User: What surface of the target does this binder cover? The target is the energy transducer TonB from Acinetobacter, and the minibinder has 64 residues.

Target sequence: MRTRFYTIILAFLSPLGHATSNIPDVPVSVVYNPIITITPDRYNESFPERLPVRLLINELGRVERVIYPENTPQKYKELVDSNMKQAKFTPYLKQGVAVKSVVPFTVRFTIQTEYDYNGDLGE

Starting binder: SKSDAEILKIYATLFGQEEPVDGLIAKIREYFPGITEEEAEAIVEAMLDNDREEFLRLVREAQQ

The predicted pose of the binder on its target:
Amino acid sequence: MRTRFYTIILAFLSPLGHATSNIPDVPVSVVYNPIITITPDRYNESFPERLPVRLLINELGRVERVIYPENTPQKYKELVDSNMKQAKFTPYLKQGVAVKSVVPFTVRFTIQTEYDYNGDLGE
Amino acid sequence: SKSDAEILKIYATLFGQEEPVDGLIAKIREYFPGITEEEAEAIVEAMLDNDREEFLRLVREAQQ
């Protein structure tokens, strides 16, 4: 009978308040920005190509929450939320430590028209 | 204590910048001296919800 286990894993982190004092903060950078495609409704005229938002980005560089401007239609929030969960960023590094951060971000939409004809008034 | 207009200007300023969440909490406490860490955390949560009315309400309560 021999059973052994162990798992040994240790994270040693040096406690270090001093060594980190000269490490500059590193802002978030985009690693992967998904393309968000919309098809305009015929009843609902213009659709913005861009939506300025804020992103709450977690310590792993993933979008935890999208923060919308006032009066953003709910269907666009749902579309953006589902796509931005796939986005990837480098996390904010505060003195070398990954932390949650809030960043300005412009969501860009690719507008897909299903009709390809010469109606100048059909835009 | 600060007026509503000043409070909302601070909201717009903080909302426009890239900040670690802990940094937002610290800046809220700098802008509104005397509030507690728990009050500042609640105020930042209102910002993360983009809820200007709740932000203003919480700041005014904390300034009492």

Reply: It covers target strand residues, including R54, R65, I67 and S101 to V103, along with loop residues such as P27, V28, Y68, E70, Y92 and K100. All structures and binding outcomes here come from computation, not measurement.

User: I'll give edits to the binder, each compared with the parent, the best design so far. P20, in a loop, rests against the target's Y92. How does predicted affinity change with P20G?

Reply: Predicted affinity falls. Glycine only grazes the target's Y92, K100 and S101. The proline ring probably supplies both a packing surface and a stiffer loop, so the starting design remains the parent.

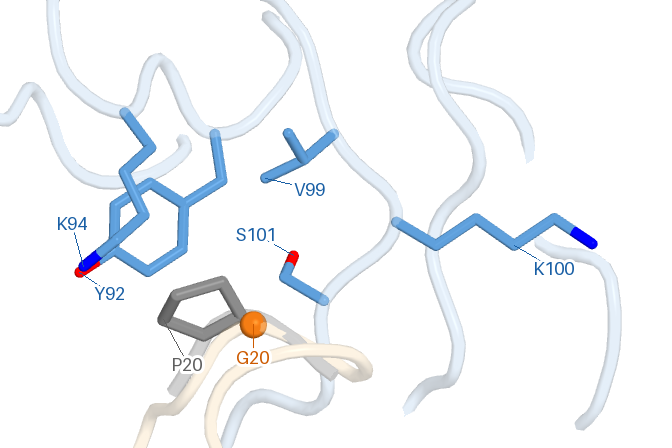
P20G near the target's Y92, K94, V99, K100 and S101, with the old side chain in gray, the new one in orange and target residues in blue. In every panel, a dashed line is a polar contact in that particular model; the discussion ignores those that don't recur across predictions.

User: Q17, in the same loop, just brushes the target's V102 and P104. Is Q17K an upgrade?

Reply: Yes, a predicted upgrade, and it is carried forward. Lysine brushes the same two residues, while the binder's V21 stops packing against the target's S101. These contacts don't explain the gain.

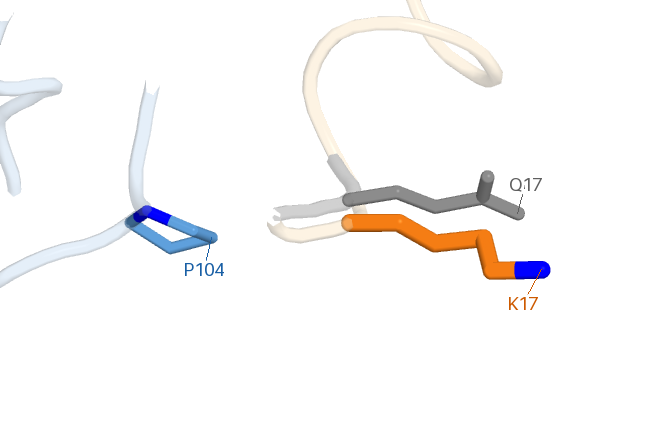
Q17K beside the target's P104.

User: F15, in the first helix, lies against the target's R54 and V102 in this parent, and its backbone hydrogen-bonds to R54. Is F15Q a gain-of-affinity edit?

Reply: Yes, predicted affinity improves, making this the new parent. Glutamine keeps both interactions with R54 but leaves V102. The binder's L48 now packs on V102 in place of L24, and V21 regains the target's S101, although the binder's R52 loses its salt bridge to the target's E70. A slimmer, polar side chain may suit the charged R54 and let neighboring residues settle.

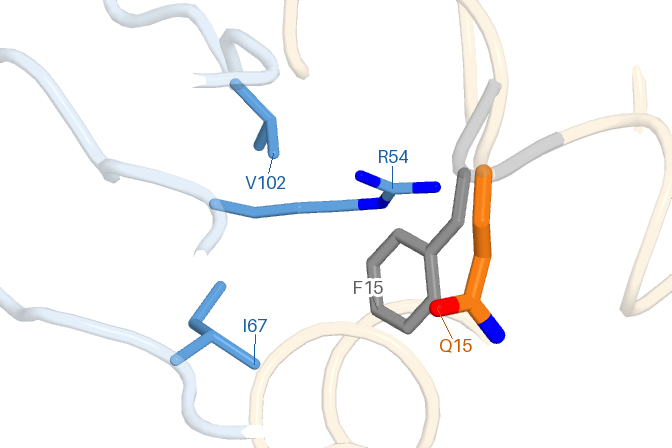
F15Q with the target's R54, I67 and V102.

User: D49, in the third helix, forms a salt bridge with the target's R65. Is binding preserved with D49R?

Reply: It is predicted to be preserved and improved, so the edit joins Q17K and F15Q in the parent. The bridge disappears, and arginine makes only glancing contact with the target's R65 and I67. Elsewhere, the binder's P20 gains contact with the target's K94. The local contacts don't explain the improvement, but they suggest this bridge is dispensable.

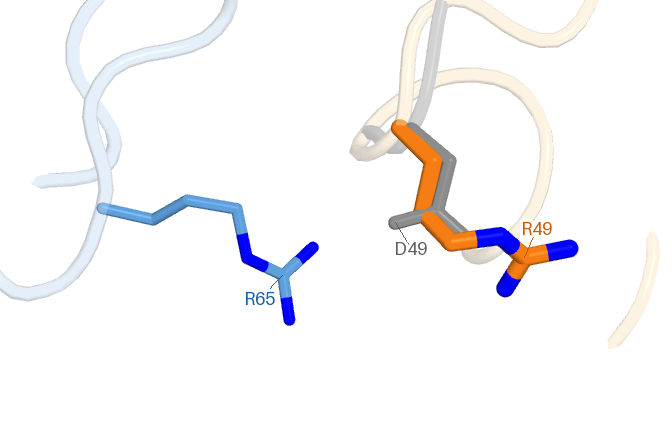
D49R next to the target's R65.

User: G23, in the second helix, is only just within reach of the target's K94. Does G23E weaken the binder's hold?

Reply: No, the predicted hold is about the same, and the parent stays. Glutamate packs against K94 and forms a salt bridge with it, but also comes close to the target's negatively charged D25. The binder's P20 shifts from K94 to the target's V99. Attraction and repulsion may roughly cancel.

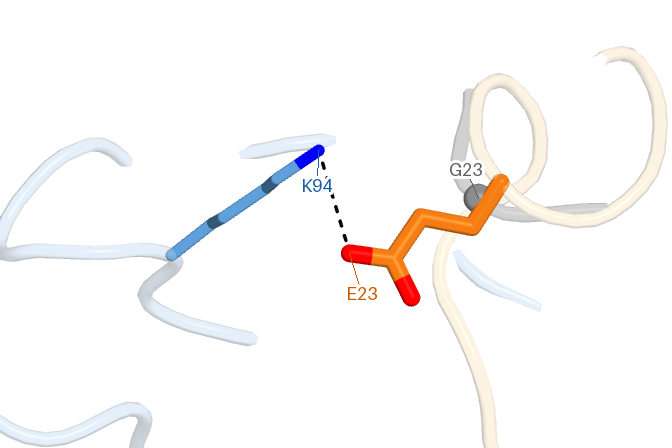
G23E beside the target's K94.

User: The loop residue E18 nestles against the target's P27, Y92 and V103 and hydrogen-bonds to the backbone of V28. What does E18L do to predicted affinity?

Reply: Predicted affinity falls sharply, so the edit is dropped. Leucine keeps all three packing partners but cannot make the hydrogen bond, and the binder's P20 loses the target's K94. Despite the largely nonpolar surroundings, this spot appears to need a polar tip that reaches the target's backbone.

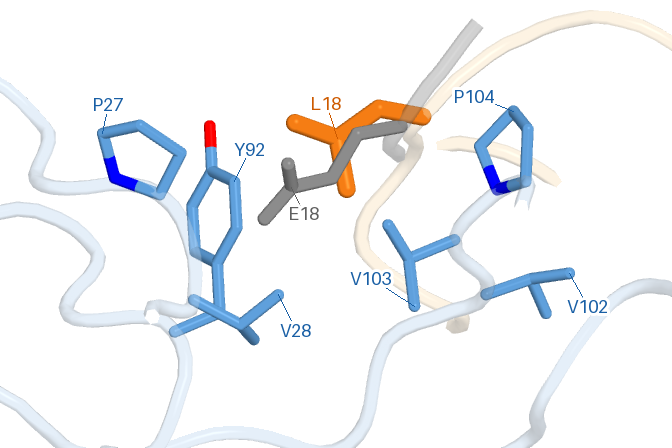
E18L among the target's P27, V28, Y92, V102, V103 and P104.

User: M47, in the third helix, skims the target's I67. Would M47L be an upgrade?

Reply: No, more of a sidegrade in the predictions, and methionine stays. With leucine, the backbone at this position hydrogen-bonds to the target's R54. Neither side chain packs firmly on the target, which may be why swapping one hydrophobic residue for another matters little.

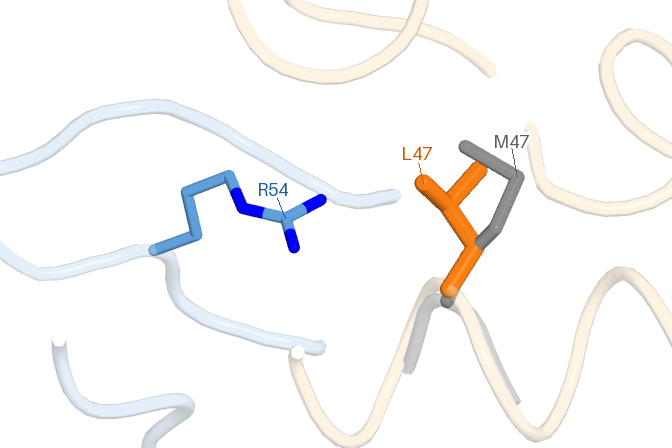
M47L near the target's R54.

User: E30, in the second helix, has no lasting contact with the target. Does E30R gain affinity?

Reply: No, predicted affinity is essentially unchanged, and the edit isn't kept. Arginine finds no stable partner on the target either. The position is probably too far from the interface for a charge reversal to count.

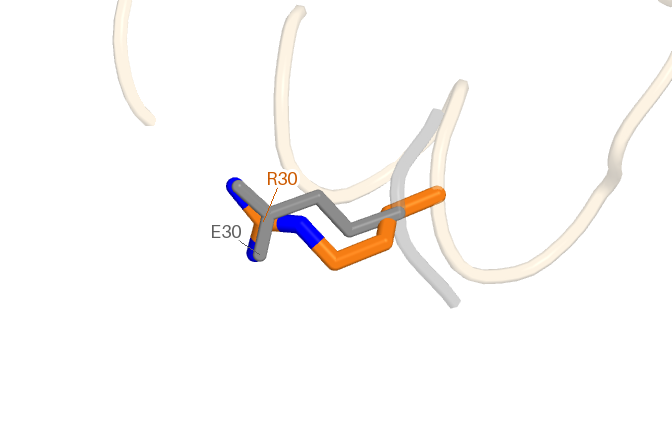
E30R, with no target residue close enough to be drawn.

User: The parent's R49 only grazes the target's R65 and I67. Is binding preserved with R49N?

Reply: Yes, predicted binding is essentially preserved, and the parent keeps arginine. Asparagine hydrogen-bonds to R65, while the binder's P20 loses the target's K94. Since neutral and positive residues fare alike here, the earlier gain may owe more to removing aspartate than to adding arginine.

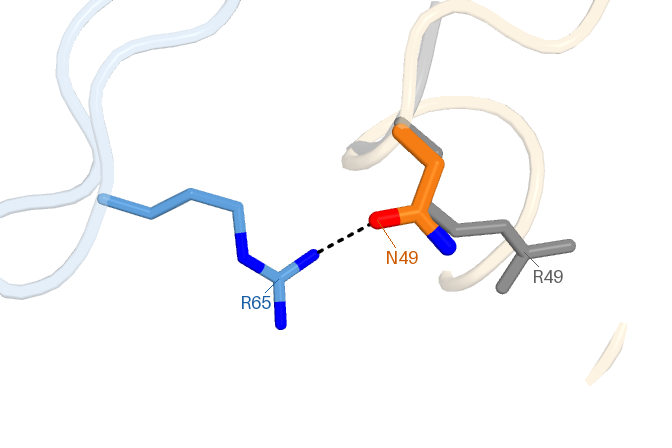
R49N next to the target's R65.

User: E45, also in the third helix, makes a salt bridge with the target's R65. Does E45V loosen the hold?

Reply: Yes, the predicted hold is greatly reduced, so glutamate stays. The binder can no longer be placed on the target with confidence, leaving no new contacts to read. Valine cannot pair with arginine, and its branched side chain suits helices less well. Two salt bridges to the same target residue can apparently differ greatly in value.

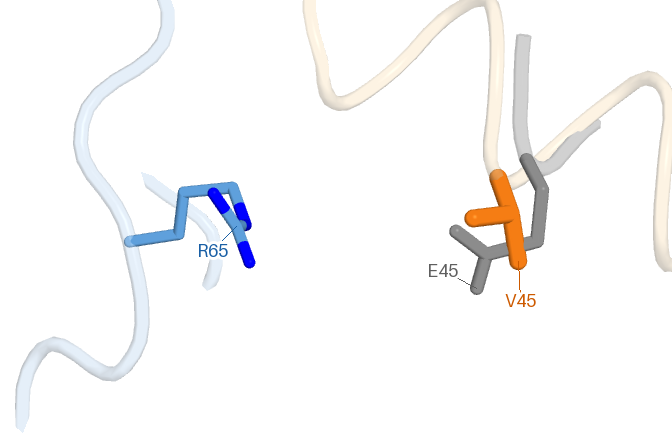
E45V with the target's R65.

User: In the current parent, P20 packs against both Y92 and K94 of the target. How does predicted affinity respond to P20G in this setting?

Reply: It falls steeply, and proline is retained. This time no reliable bound arrangement emerges. The direction matches the earlier glycine design, and the larger penalty may reflect the additional packing that proline now provides, along with its restraint of the loop.

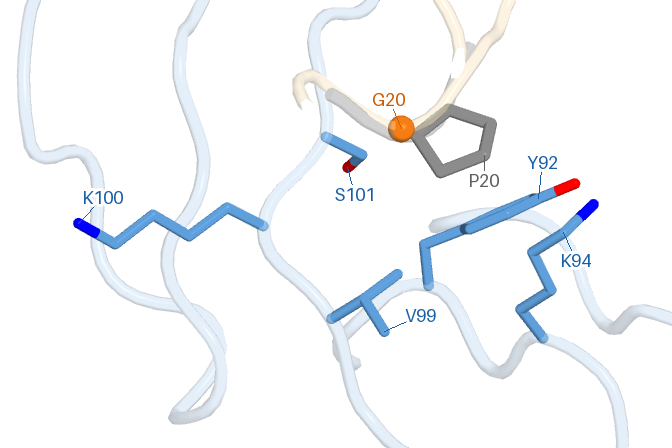
P20G near the target's Y92, K94, V99, K100 and S101.

User: Back to E18, with its hydrogen bond to the target's V28 backbone and its packing on P27, Y92 and V103. Is E18D an upgrade?

Reply: No, a large predicted downgrade, and it is set aside. Aspartate still touches P27 and V103 but loses Y92 and the hydrogen bond, and the binder's P20 loses the target's K94. Leucine offers packing without the charge, and aspartate offers charge without the reach. Both miss V28, suggesting that glutamate's length and polar end are needed together.

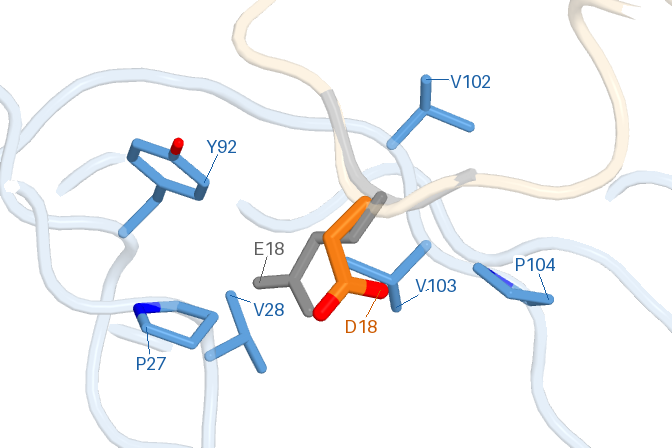
E18D among the target's P27, V28, Y92, V102, V103 and P104.

User: N50, in the loop after the third helix, hydrogen-bonds to the backbone of the target's Y68. Is N50D a gain-of-affinity edit?

Reply: No, it strongly reduces predicted affinity, so asparagine stays. Aspartate sits loosely by the target's I67, Y68, P69 and E70 without the hydrogen bond, and the binder's P20 again loses the target's K94. Asparagine probably donates that bond through its amide, which aspartate cannot do. A negative charge near E70 may add to the cost.

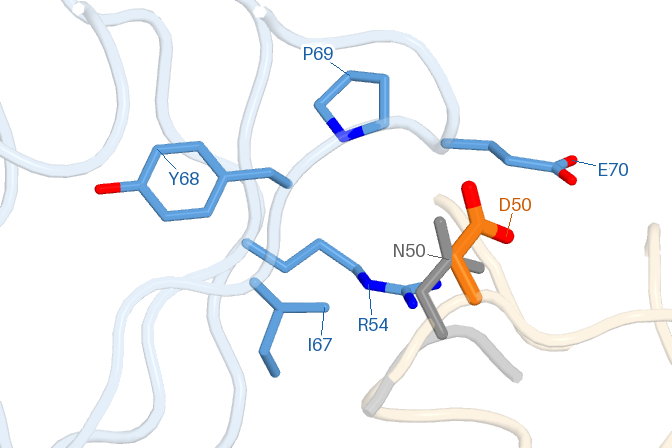
N50D with the target's R54, I67, Y68, P69 and E70.

User: The loop residue E19 forms a backbone-to-backbone hydrogen bond with the target's V102. Does binding survive E19D?

Reply: Yes, it is predicted to be essentially intact, and the parent is unchanged. Aspartate makes the same bond. The shortening that is so costly one position earlier is tolerated here, presumably because the main chain does the work.

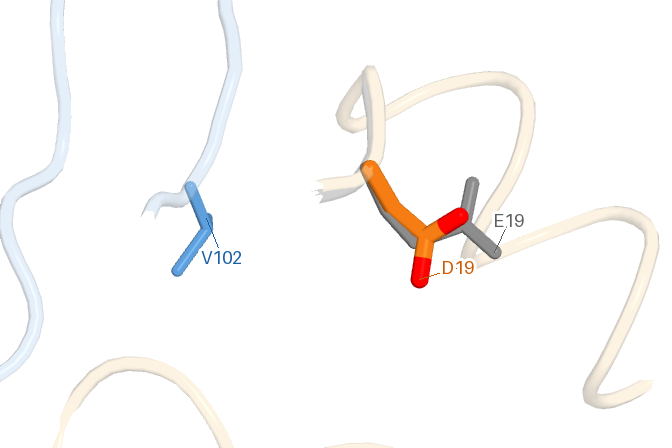
E19D beside the target's V102.

User: L24, in the second helix, makes only faint contact with the target's V102. Does L24D reduce the hold?

Reply: Yes, the predicted hold is far weaker, and leucine is kept. The model gives no trustworthy placement for this design. Losing so faint a contact hardly explains that. Leucine may support the binder's own core, or aspartate may put a charge in a nonpolar spot beside V102.

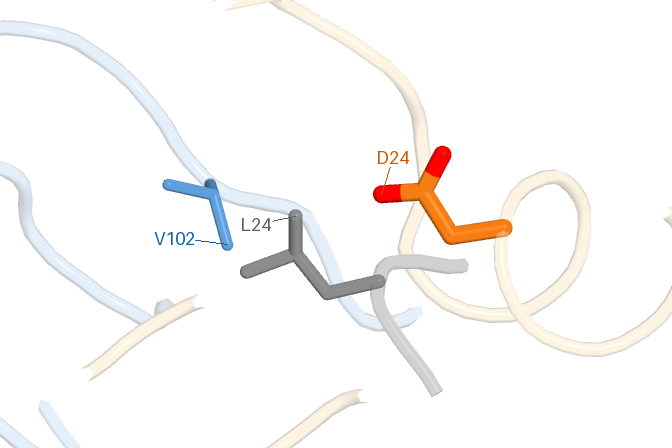
L24D near the target's V102.

User: Q15 rests against the target's R54 in the parent. What happens to predicted affinity with Q15P?

Reply: Predicted affinity drops a long way, so glutamine stays. Proline only brushes the target's R54 and V102, and the binder's L24 gains packing on V102 without making up the loss. Phenylalanine and glutamine both reach R54, whereas proline is short and, lacking a backbone NH, may distort the helix.

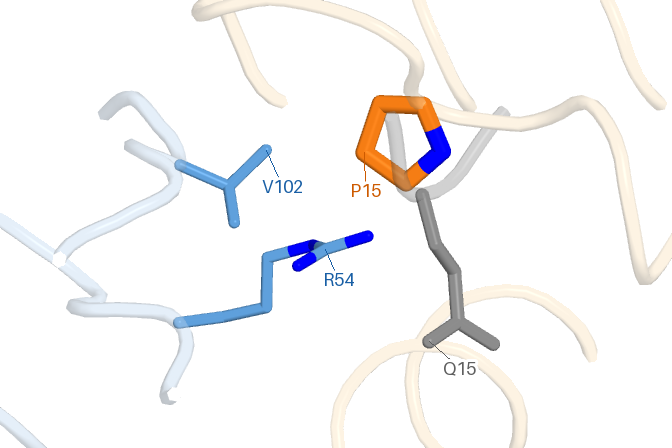
Q15P with the target's R54 and V102.

User: Which design is best overall, and what does this target want from a binder?

Reply: The best carries F15Q, Q17K and D49R. It is predicted to bind far better than the starting design, with a confidently modelled interface in which the binder's R52 again pairs with the target's E70.

Final binder: SKSDAEILKIYATLQGKEEPVDGLIAKIREYFPGITEEEAEAIVEAMLRNDREEFLRLVREAQQ

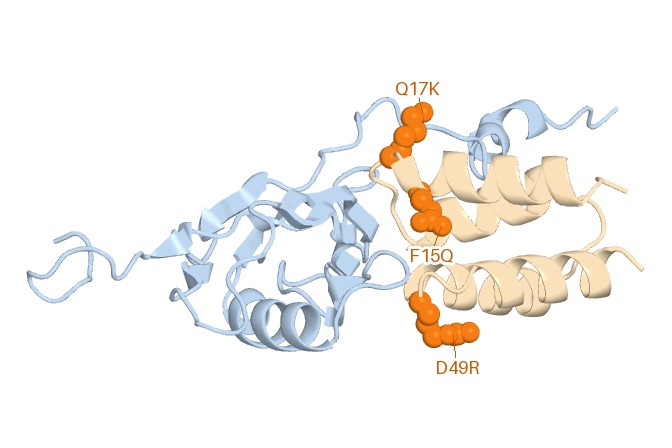
The whole final complex, with the target in pale blue, the binder in pale orange and the side chains that differ from the start as orange spheres.

The predictions favor a binder anchored in two regions. In the first, binder position 18 needs glutamate to reach the target's V28 backbone, and position 20 needs proline against Y92 and K94. The binder's E19 and V21 add backbone bonds to the target's V102 and K100. In the second, the binder's E45 pairs with the target's R65, and N50 bonds to the Y68 backbone. The binder's L48 packs on the target's L56, I67 and V102, though no edit tests it.

Around these anchors, the predictions favor glutamine at binder position 15 against the target's R54, lysine at 17, leucine at 24, and arginine or asparagine at 49. Positions 19, 23, 30 and 47 tolerate the edits tried. They argue against proline at 15, leucine or aspartate at 18, glycine at 20, valine at 45, and aspartate at 24, 49 or 50.